Side-chain replacements in a minibinder against major sperm protein

The target is the major sperm protein of Strongyloidea nematodes: MKIIKTGVDPHLFIRRRPIRDVNGETWESALTLQNTCQCGVLFKVKCTSNARIEIDDCADILLPGNEVQVPFRKKSAANGQDQLMVLYCLVGKQWMSEGSSAFRCWERAKKQDVITRRKIINIIEK

The starting design is an 86-residue minibinder: VFVDADKTDNGNLLVSYFPPDGKEYKVNARLNEKDGSVTIEDVKKLYVYEIDGDVFRRDVPMSEEEKKEVVKEMKPDIEEYLKKFQ

Modelled complex:
């Protein structure tokens, strides 16, 4: 089952690329995140197991109208029912233009109690 | 269970804790880097719901007993998460 843009999410559209097997025991995939609103989207991607799942470039600010690929892979044959979670918040012009790293922006967002949204994606391996 | 932890300038941790039941907690914590233990200093329970793609959050009261139970459950999950990144 995919977690796909409902018809009602005005901010972020999420797609998952089909899984590509690598060497029979591991696989690769990616999320495509598309900012469909007029604000910046500060996001980060989490998983249920860092031992099984590796996520590349897991945090960034996504400008209005842009999209980004977030690659992830299974790095272990160990069994598990894993999920990804996209955490995001909406940010304004100052945050988009100031050049701070996404990690610094997340520290600031949490200190300022900015509303954080979440989307959960189940990983189905066959 | 998801754990999301960010360090602050003063060395404390701001943690978002997402147990499997769909609840969300906002946690102020401190890491003892010598032994990896976590001290939970404050917990706020959040009720989060979504209508037509809009997200709403409200603080939800916790009794002292509920707070003690939640802290007991989250402490080892947060400690486990931090071991893998420290």
């Amino acid at each position: 089952m995919k977690i796909i843009k409902t018809g009602v999410d005005p901010h972020l559209f999420i797609r998952r690329r089909p899984i590509r097997d690598v060497n029979g025991e591991t696989w690769e995939s990616a999320l495509t995140l598309q900012n469909t609103c007029q604000c910046g989207v500060l996001f980060k991607v989490k998983c249920t197991s860092n031992a099984r799942i590796e996520i590349d470039d897991c945090a960034d600010i996504l400008l209005p109208g842009n999209e980004v690929q977030v690659p992830f892979r299974k790095k272990s044959a160990a069994n598990g029912q894993d999920q990804l979670m996209v955490l995001y918040c909406l940010v304004g012009k100052q945050w988009m233009s100031e050049g701070s790293s996404a990690f610094r922006c997340w520290e600031r967002a949490k200190k300022q109690d900015v509303i954080t949204r979440r989307k959960i994606i189940n990983i189905i391996e066959k | 269970v998801f754990v999301d932890a960010d360090k602050t300038d003063n060395g404390n941790l701001l943690v978002s804790y997402f147990p499997p039941d769909g609840k969300e907690y906002k946690v102020n914590a401190r890491l003892n880097e010598k032994d990896g233990s976590v001290t939970i200093e404050d917990v706020k329970k959040l009720y989060v719901y979504e209508i037509d793609g809009d997200v709403f959050r409200r603080d939800v009261p916790m009794s002292e007993e509920e707070k003690k139970e939640v802290v007991k459950e989250m402490k080892p999950d947060i400690e486990e998460y931090l071991k893998k990144f420290q």

The site spans several strands of the target, where Met85 and Leu87 offer nonpolar surface among the basic Lys44, Lys46 and Arg118. Beside them lie a helix bearing Glu107, Lys110 and Lys111, and loops around Asn50 and from Asp113 to Thr116. The binder meets this surface mainly with its own strands.

Every structure and binding outcome described here comes from computation, and none has been measured. Each mutant is made from, and compared with, the best design so far, called the baseline.

1. The first mutant is V15I+R57Q. Binder Val15, on strand 2, only grazes target Lys110, while Arg57, on strand 5, rests against target Thr116 and hydrogen-bonds to its backbone. The modelled interaction gets stronger, and the mutant becomes the baseline. Gln57 now lies against target Ile115, and Ile15 has no lasting target contact. Removing a positive charge near a basic surface may help, although the replacements cannot be credited separately.

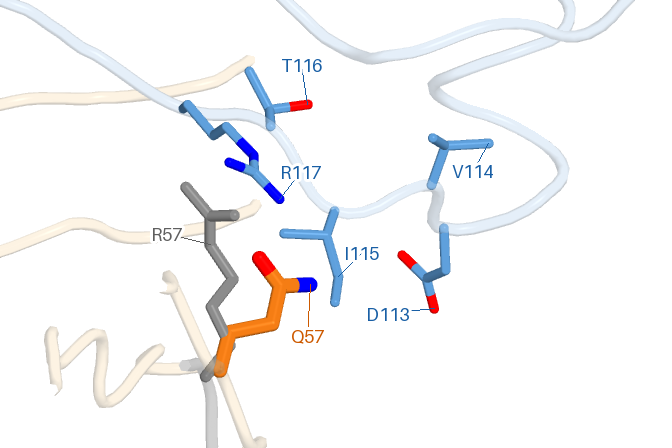
R57Q beside target residues Asp113 to Arg117, with the old side chain gray, the new one orange and the target's residues blue. Throughout, dashed lines are the polar contacts of just the one model drawn; the text goes by what most predictions agree on, which may be fewer bonds.

2. In F2N+L14F, the binder changes Phe2 on strand 1, which nestles among target Lys46, Cys47, Thr48, Gln83, Leu84 and Met85, and Leu14 on strand 2, which touches target Lys110 and Lys111. Predicted affinity is far lower, so the baseline stays. No reliable binding arrangement emerges. A small polar asparagine probably cannot fill the ring's place, though added bulk at position 14 could also contribute.

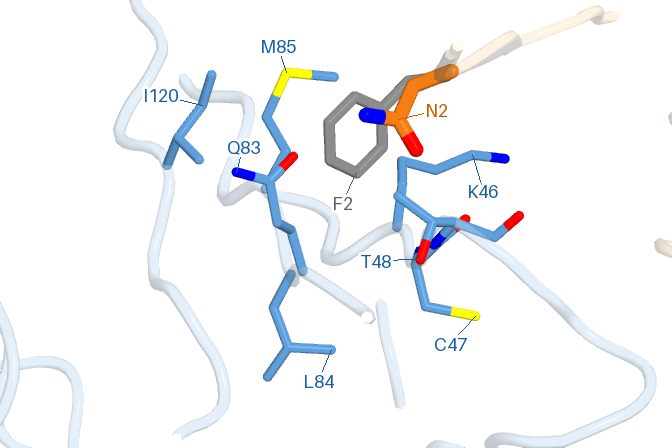
F2N overlaid on the baseline pose, among target residues including Lys46, Thr48, Met85 and Ile120.

3. K44R+F85L alters binder Lys44 on strand 4, which has no persistent target contact, and Phe85 in the helix, which brushes target Asn50. The calculation favors the pair, and both are carried forward. Arg44 forms a salt bridge with target Asp113, whereas Leu85 finds no steady partner. Arginine's longer reach plausibly accounts for the gain, but it is not tested alone.

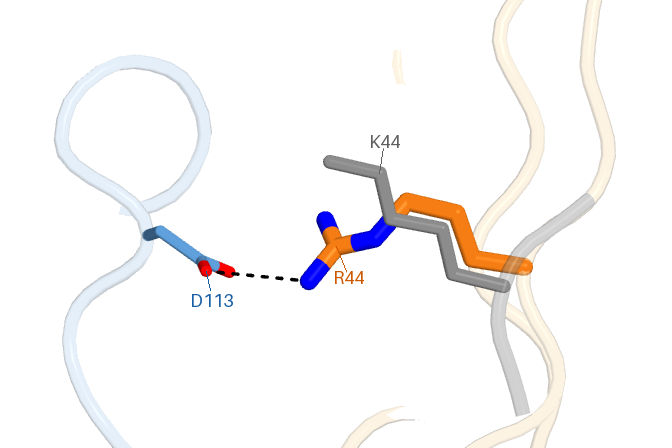
K44R with target Asp113.

4. D4Y+D6E replaces aspartates on binder strand 1. Asp4 forms salt bridges with target Lys44, Lys46 and Lys110 and touches Leu87; Asp6 pairs with target Lys44 and Lys110 and touches Trp106. The change is predicted to destabilize the complex greatly and is dropped. The mutant cannot be placed with confidence. Tyrosine removes a charge from the lysine cluster and glutamate lengthens the neighbouring acid, so either could upset the network.

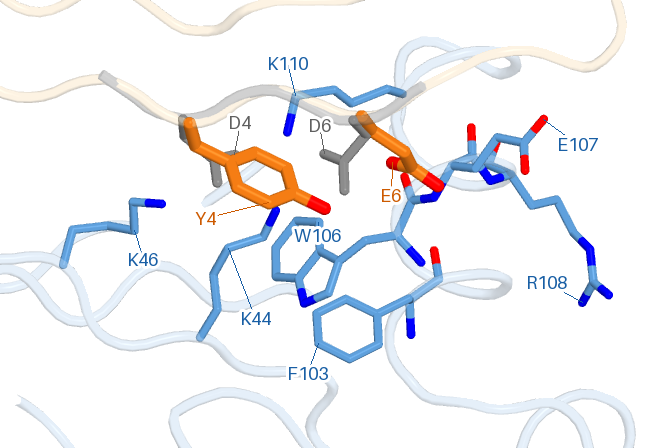
D4Y+D6E overlaid on the baseline pose, with target residues including Lys44, Lys46, Trp106 and Lys110.

5. The mutant F18M+K84L changes binder Phe18 on strand 2, which covers target Met85, Leu87 and Arg118, and Lys84 in the helix, which skims target Asn50 and Ala51. The modelled interaction gets weaker, and neither replacement is kept. Met18 reaches only target Met85, Leu84 leans on target Asn50, and binder Val3 loses its backbone hydrogen bond to target Lys46. A thin, flexible methionine seems a poor substitute for a broad ring.

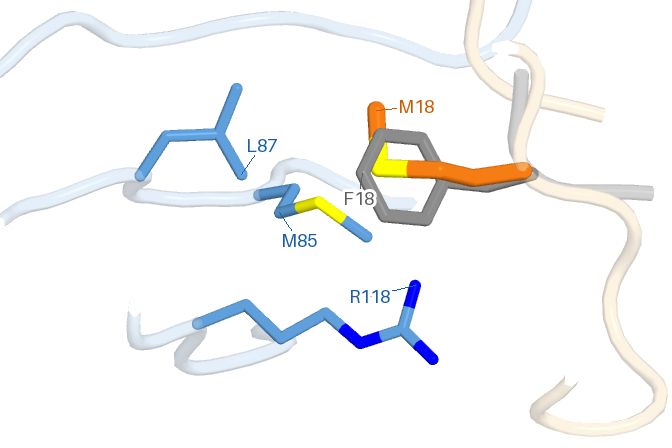
F18M with target Met85, Leu87 and Arg118.

6. F2Y+D9A adds a hydroxyl to binder Phe2, seated between the target's Lys46 and Met85 strands, and trims loop residue Asp9, which pairs with target Arg104 but lies near the like-charged Glu107. This mutant is strongly disfavored by the calculation and is set aside. Its position on the target is uncertain. The ring's seat may not accept a hydroxyl, though the loss of the Asp9 salt bridge may matter too.

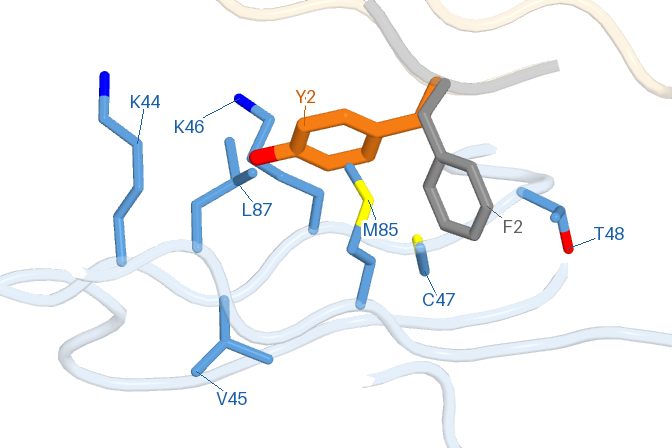
F2Y overlaid on the baseline pose, with target Lys44 to Thr48, Met85 and Leu87.

7. R44Y+Q57R replaces binder Arg44, salt-bridged to target Asp113, and Gln57, which hydrogen-bonds to the same aspartate and touches target Ile115. The pair is expected to hurt binding severely, leaving the baseline unchanged. No dependable complex is obtained. Disturbing both partners of Asp113 is a likely cause, but the contacts do not explain the size of the drop, since the starting design docks without either interaction.

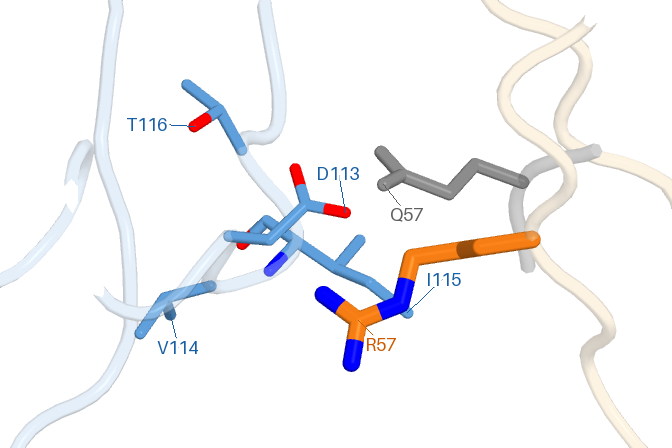
Q57R overlaid on the baseline pose, beside target Asp113 to Thr116.

8. With F2L+D6M, aliphatic side chains replace binder Phe2, in its seat by target Cys47 and Met85, and Asp6, the partner of target Lys44 and Lys110. Predicted affinity is much lower, and the mutant is discarded. Its contacts cannot be assigned reliably. Leucine probably fills less of the seat and methionine cannot form salt bridges, but their shares of the loss are unknown.

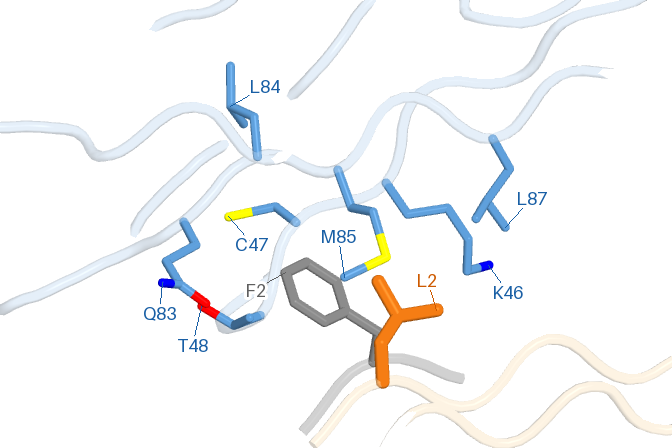
F2L among target residues including Lys46, Cys47, Thr48 and Met85.

9. D9R+F18L reverses the charge of binder Asp9, near target Arg104 and Glu107, and shrinks Phe18, which spans target Met85, Leu87 and Arg118. The calculation disfavors the combination, so the baseline stands. Arg9 gains a backbone hydrogen bond with target Glu107 but sits near the positive Arg104. Leu18, like methionine before it, keeps only target Met85, again suggesting that this patch needs the ring's breadth.

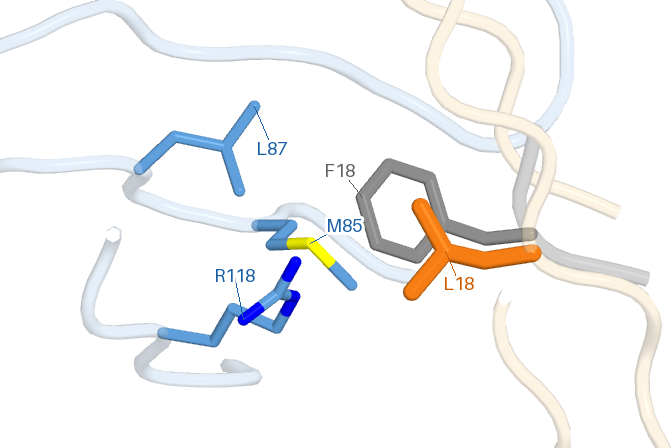
F18L with target Met85, Leu87 and Arg118.

10. Both replacements in V3S+D6E lie on binder strand 1, where Val3 makes a backbone hydrogen bond to target Lys46 and Asp6 bridges target Lys44 and Lys110. The modelled interaction gets far weaker, and neither is retained. The prediction settles on no trustworthy pose. Serine suits strands less well than valine, and glutamate may hold its charge too far out, so either could be responsible.

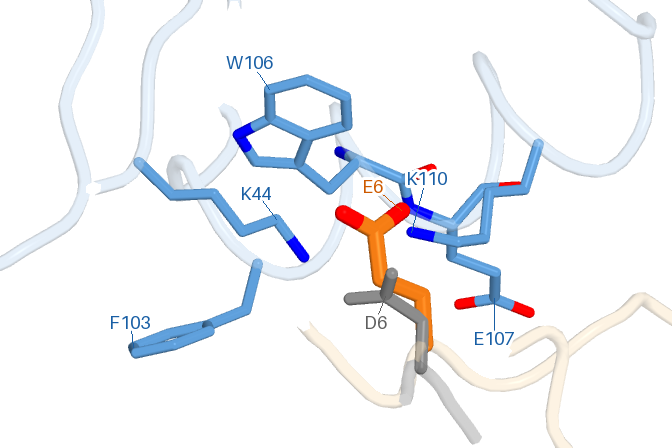
D6E overlaid on the baseline pose, with target Lys44, Phe103, Trp106, Glu107 and Lys110.

11. K84E reverses the charge of binder Lys84, the helix residue in glancing contact with target Asn50 and Ala51. It is predicted to stabilize the complex and joins the baseline. Glu84 lies against Asn50 and hydrogen-bonds to both its side chain and its backbone. Here the gain belongs to a single replacement, probably because a carboxylate accepts hydrogen bonds that lysine's side chain cannot.

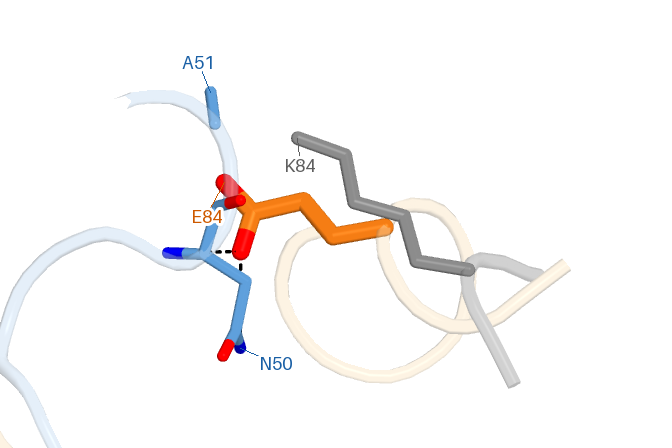
K84E with target Asn50 and Ala51.

12. F2I+D4H changes neighbours on one face of binder strand 1: Phe2, against target Lys46 to Thr48 and Gln83 to Met85, and Asp4, amid target Lys44, Lys46 and Lys110. The calculation disfavors this mutant heavily, and it is abandoned. No binding mode is predicted with confidence. Poorer filling by isoleucine, the loss of the negative charge, or both could explain this.

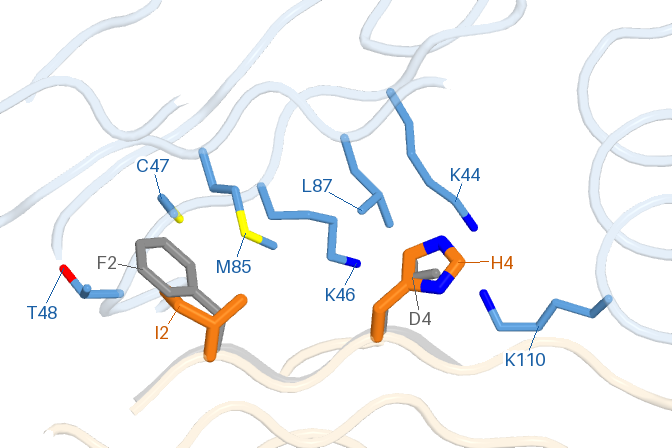
F2I+D4H overlaid on the baseline pose, with target residues including Lys44, Lys46, Met85 and Lys110.

13. D6L+K26T neutralizes binder Asp6, paired with target Lys44 and Lys110, and Lys26 on strand 3, paired with target Asp113. Predicted affinity is lower, so the baseline remains. Leu6 settles against target Phe103, Trp106 and Lys110, while Thr26 has no stable contact. Binder Ser16 gains a hydrogen bond to target Lys110, but binder Thr8 leaves target Lys111 and binder Gln57 loses its bond to Asp113. The new packing apparently fails to repay the lost salt bridges.

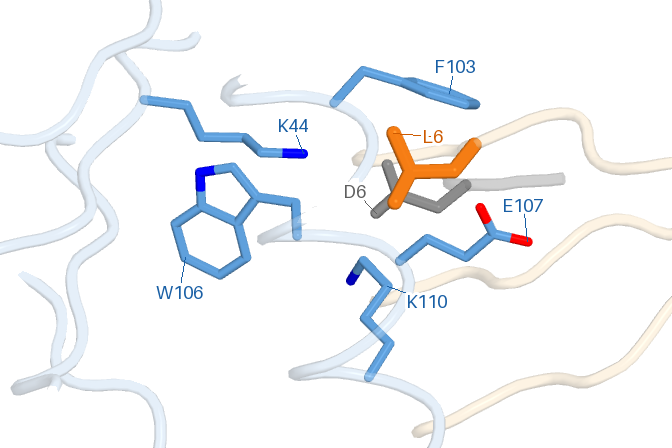
D6L with target Lys44, Phe103, Trp106, Glu107 and Lys110.

14. S16L+K26R enlarges binder Ser16 on strand 2, which scarcely meets target Lys110, and Lys26, salt-bridged to target Asp113. Together they are expected to help binding, and both are adopted. Leu16 presses against target Leu87 and Lys110, while Arg26 keeps the bridge and hydrogen-bonds to the backbone of target Val114. The pose shifts, giving binder Asp4 and Leu14 backbone hydrogen bonds with target Lys110, and binder Glu24 a hydrogen bond to target Thr116. Added nonpolar contact and the new polar bonds may both contribute.

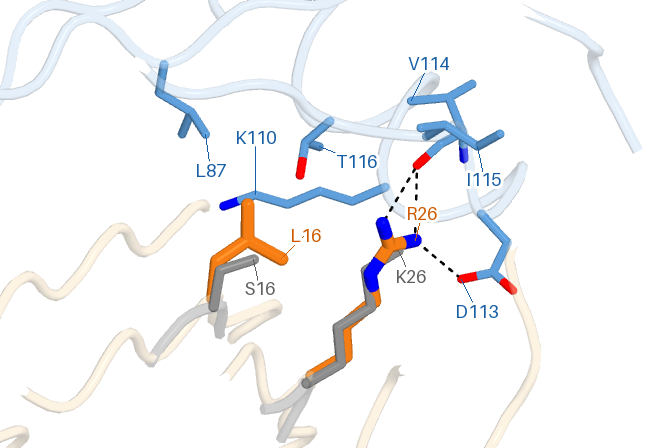
S16L+K26R with target Leu87, Lys110 and Asp113 to Thr116.

15. In T8I+E24Y, the binder changes Thr8 on strand 1, which touches target Glu107, and Glu24 on strand 3, hydrogen-bonded to target Thr116. Predicted affinity is about the same, and the baseline is kept. Ile8 still touches Glu107, and Tyr24 only brushes target Thr116 and Arg118. Binder Arg26 and Gln57 gain bonds to the target backbone, while Asp4 loses its backbone bond and Asp6 its packing with target Lys110. Gains and losses seem to cancel.

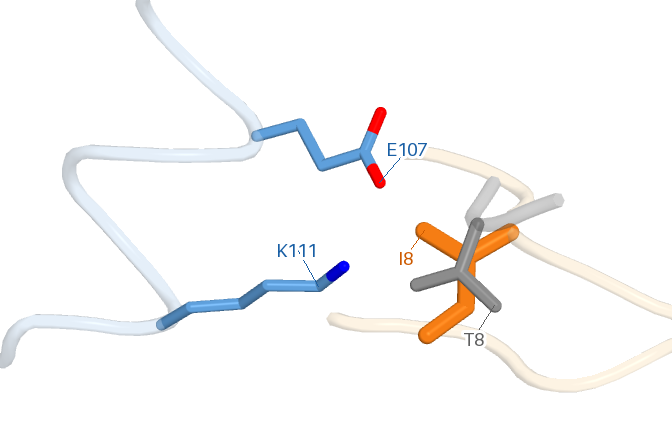
T8I with target Glu107 and Lys111.

16. E33P places proline in a binder loop where Glu33 has no regular contact with the target. The modelled interaction is essentially unchanged, and the replacement is not taken up. Pro33 likewise stays off the interface, which probably explains the indifference, although binder Thr8 loses its contact with target Glu107.

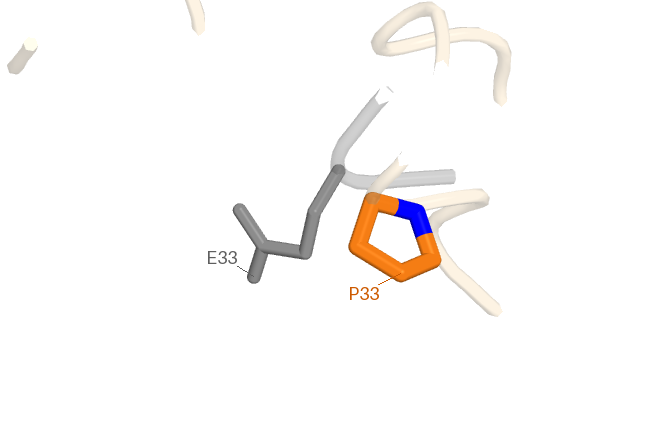
E33P, with no target residue near enough to be drawn.

The best design is mutant 14, which carries V15I+S16L+K26R+K44R+R57Q+K84E+F85L. Its predicted affinity is far higher than that of the starting design, and its interface is modelled with confidence. Its sequence is: VFVDADKTDNGNLLILYFPPDGKEYRVNARLNEKDGSVTIEDVRKLYVYEIDGDVFQRDVPMSEEEKKEVVKEMKPDIEEYLKELQ

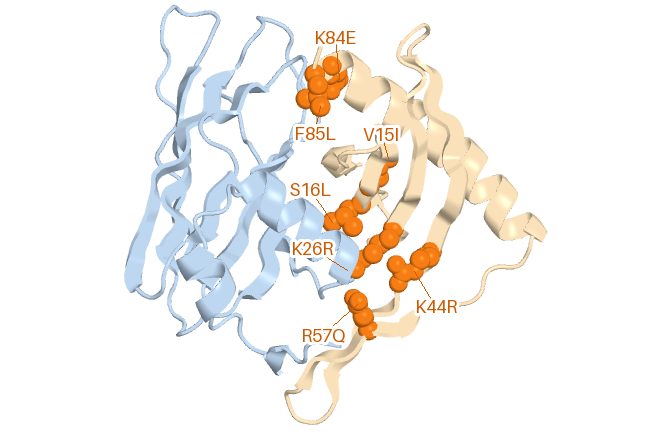
The whole final complex, with the target pale blue, the binder pale orange and the side chains that differ from the start as orange spheres.

For this target, the predictions favor a binder that combines aromatic packing with closely placed charges. On strand 1, they favor phenylalanine at position 2, seated by target Cys47 and Met85, and aspartates at 4 and 6, facing the target's Lys44, Lys46 and Lys110 cluster. On strand 2, they favor leucines at 14 and 16 against target Lys110, and phenylalanine at 18 across target Met85, Leu87 and Arg118. Around this core, the preferred design has arginines at 26 and 44 for target Asp113, a neutral glutamine at 57 beside target Ile115, and glutamate at 84 to accept a hydrogen bond from target Asn50.

The calculations argue against replacing binder Phe2, even with tyrosine, against lengthening Asp6 or neutralizing either aspartate, against trading Phe18 for a smaller aliphatic residue, and against removing the partners of target Asp113. Among these preferences, only that for Glu84 rests on an isolated replacement; the others are inferred from paired replacements and their modelled contacts.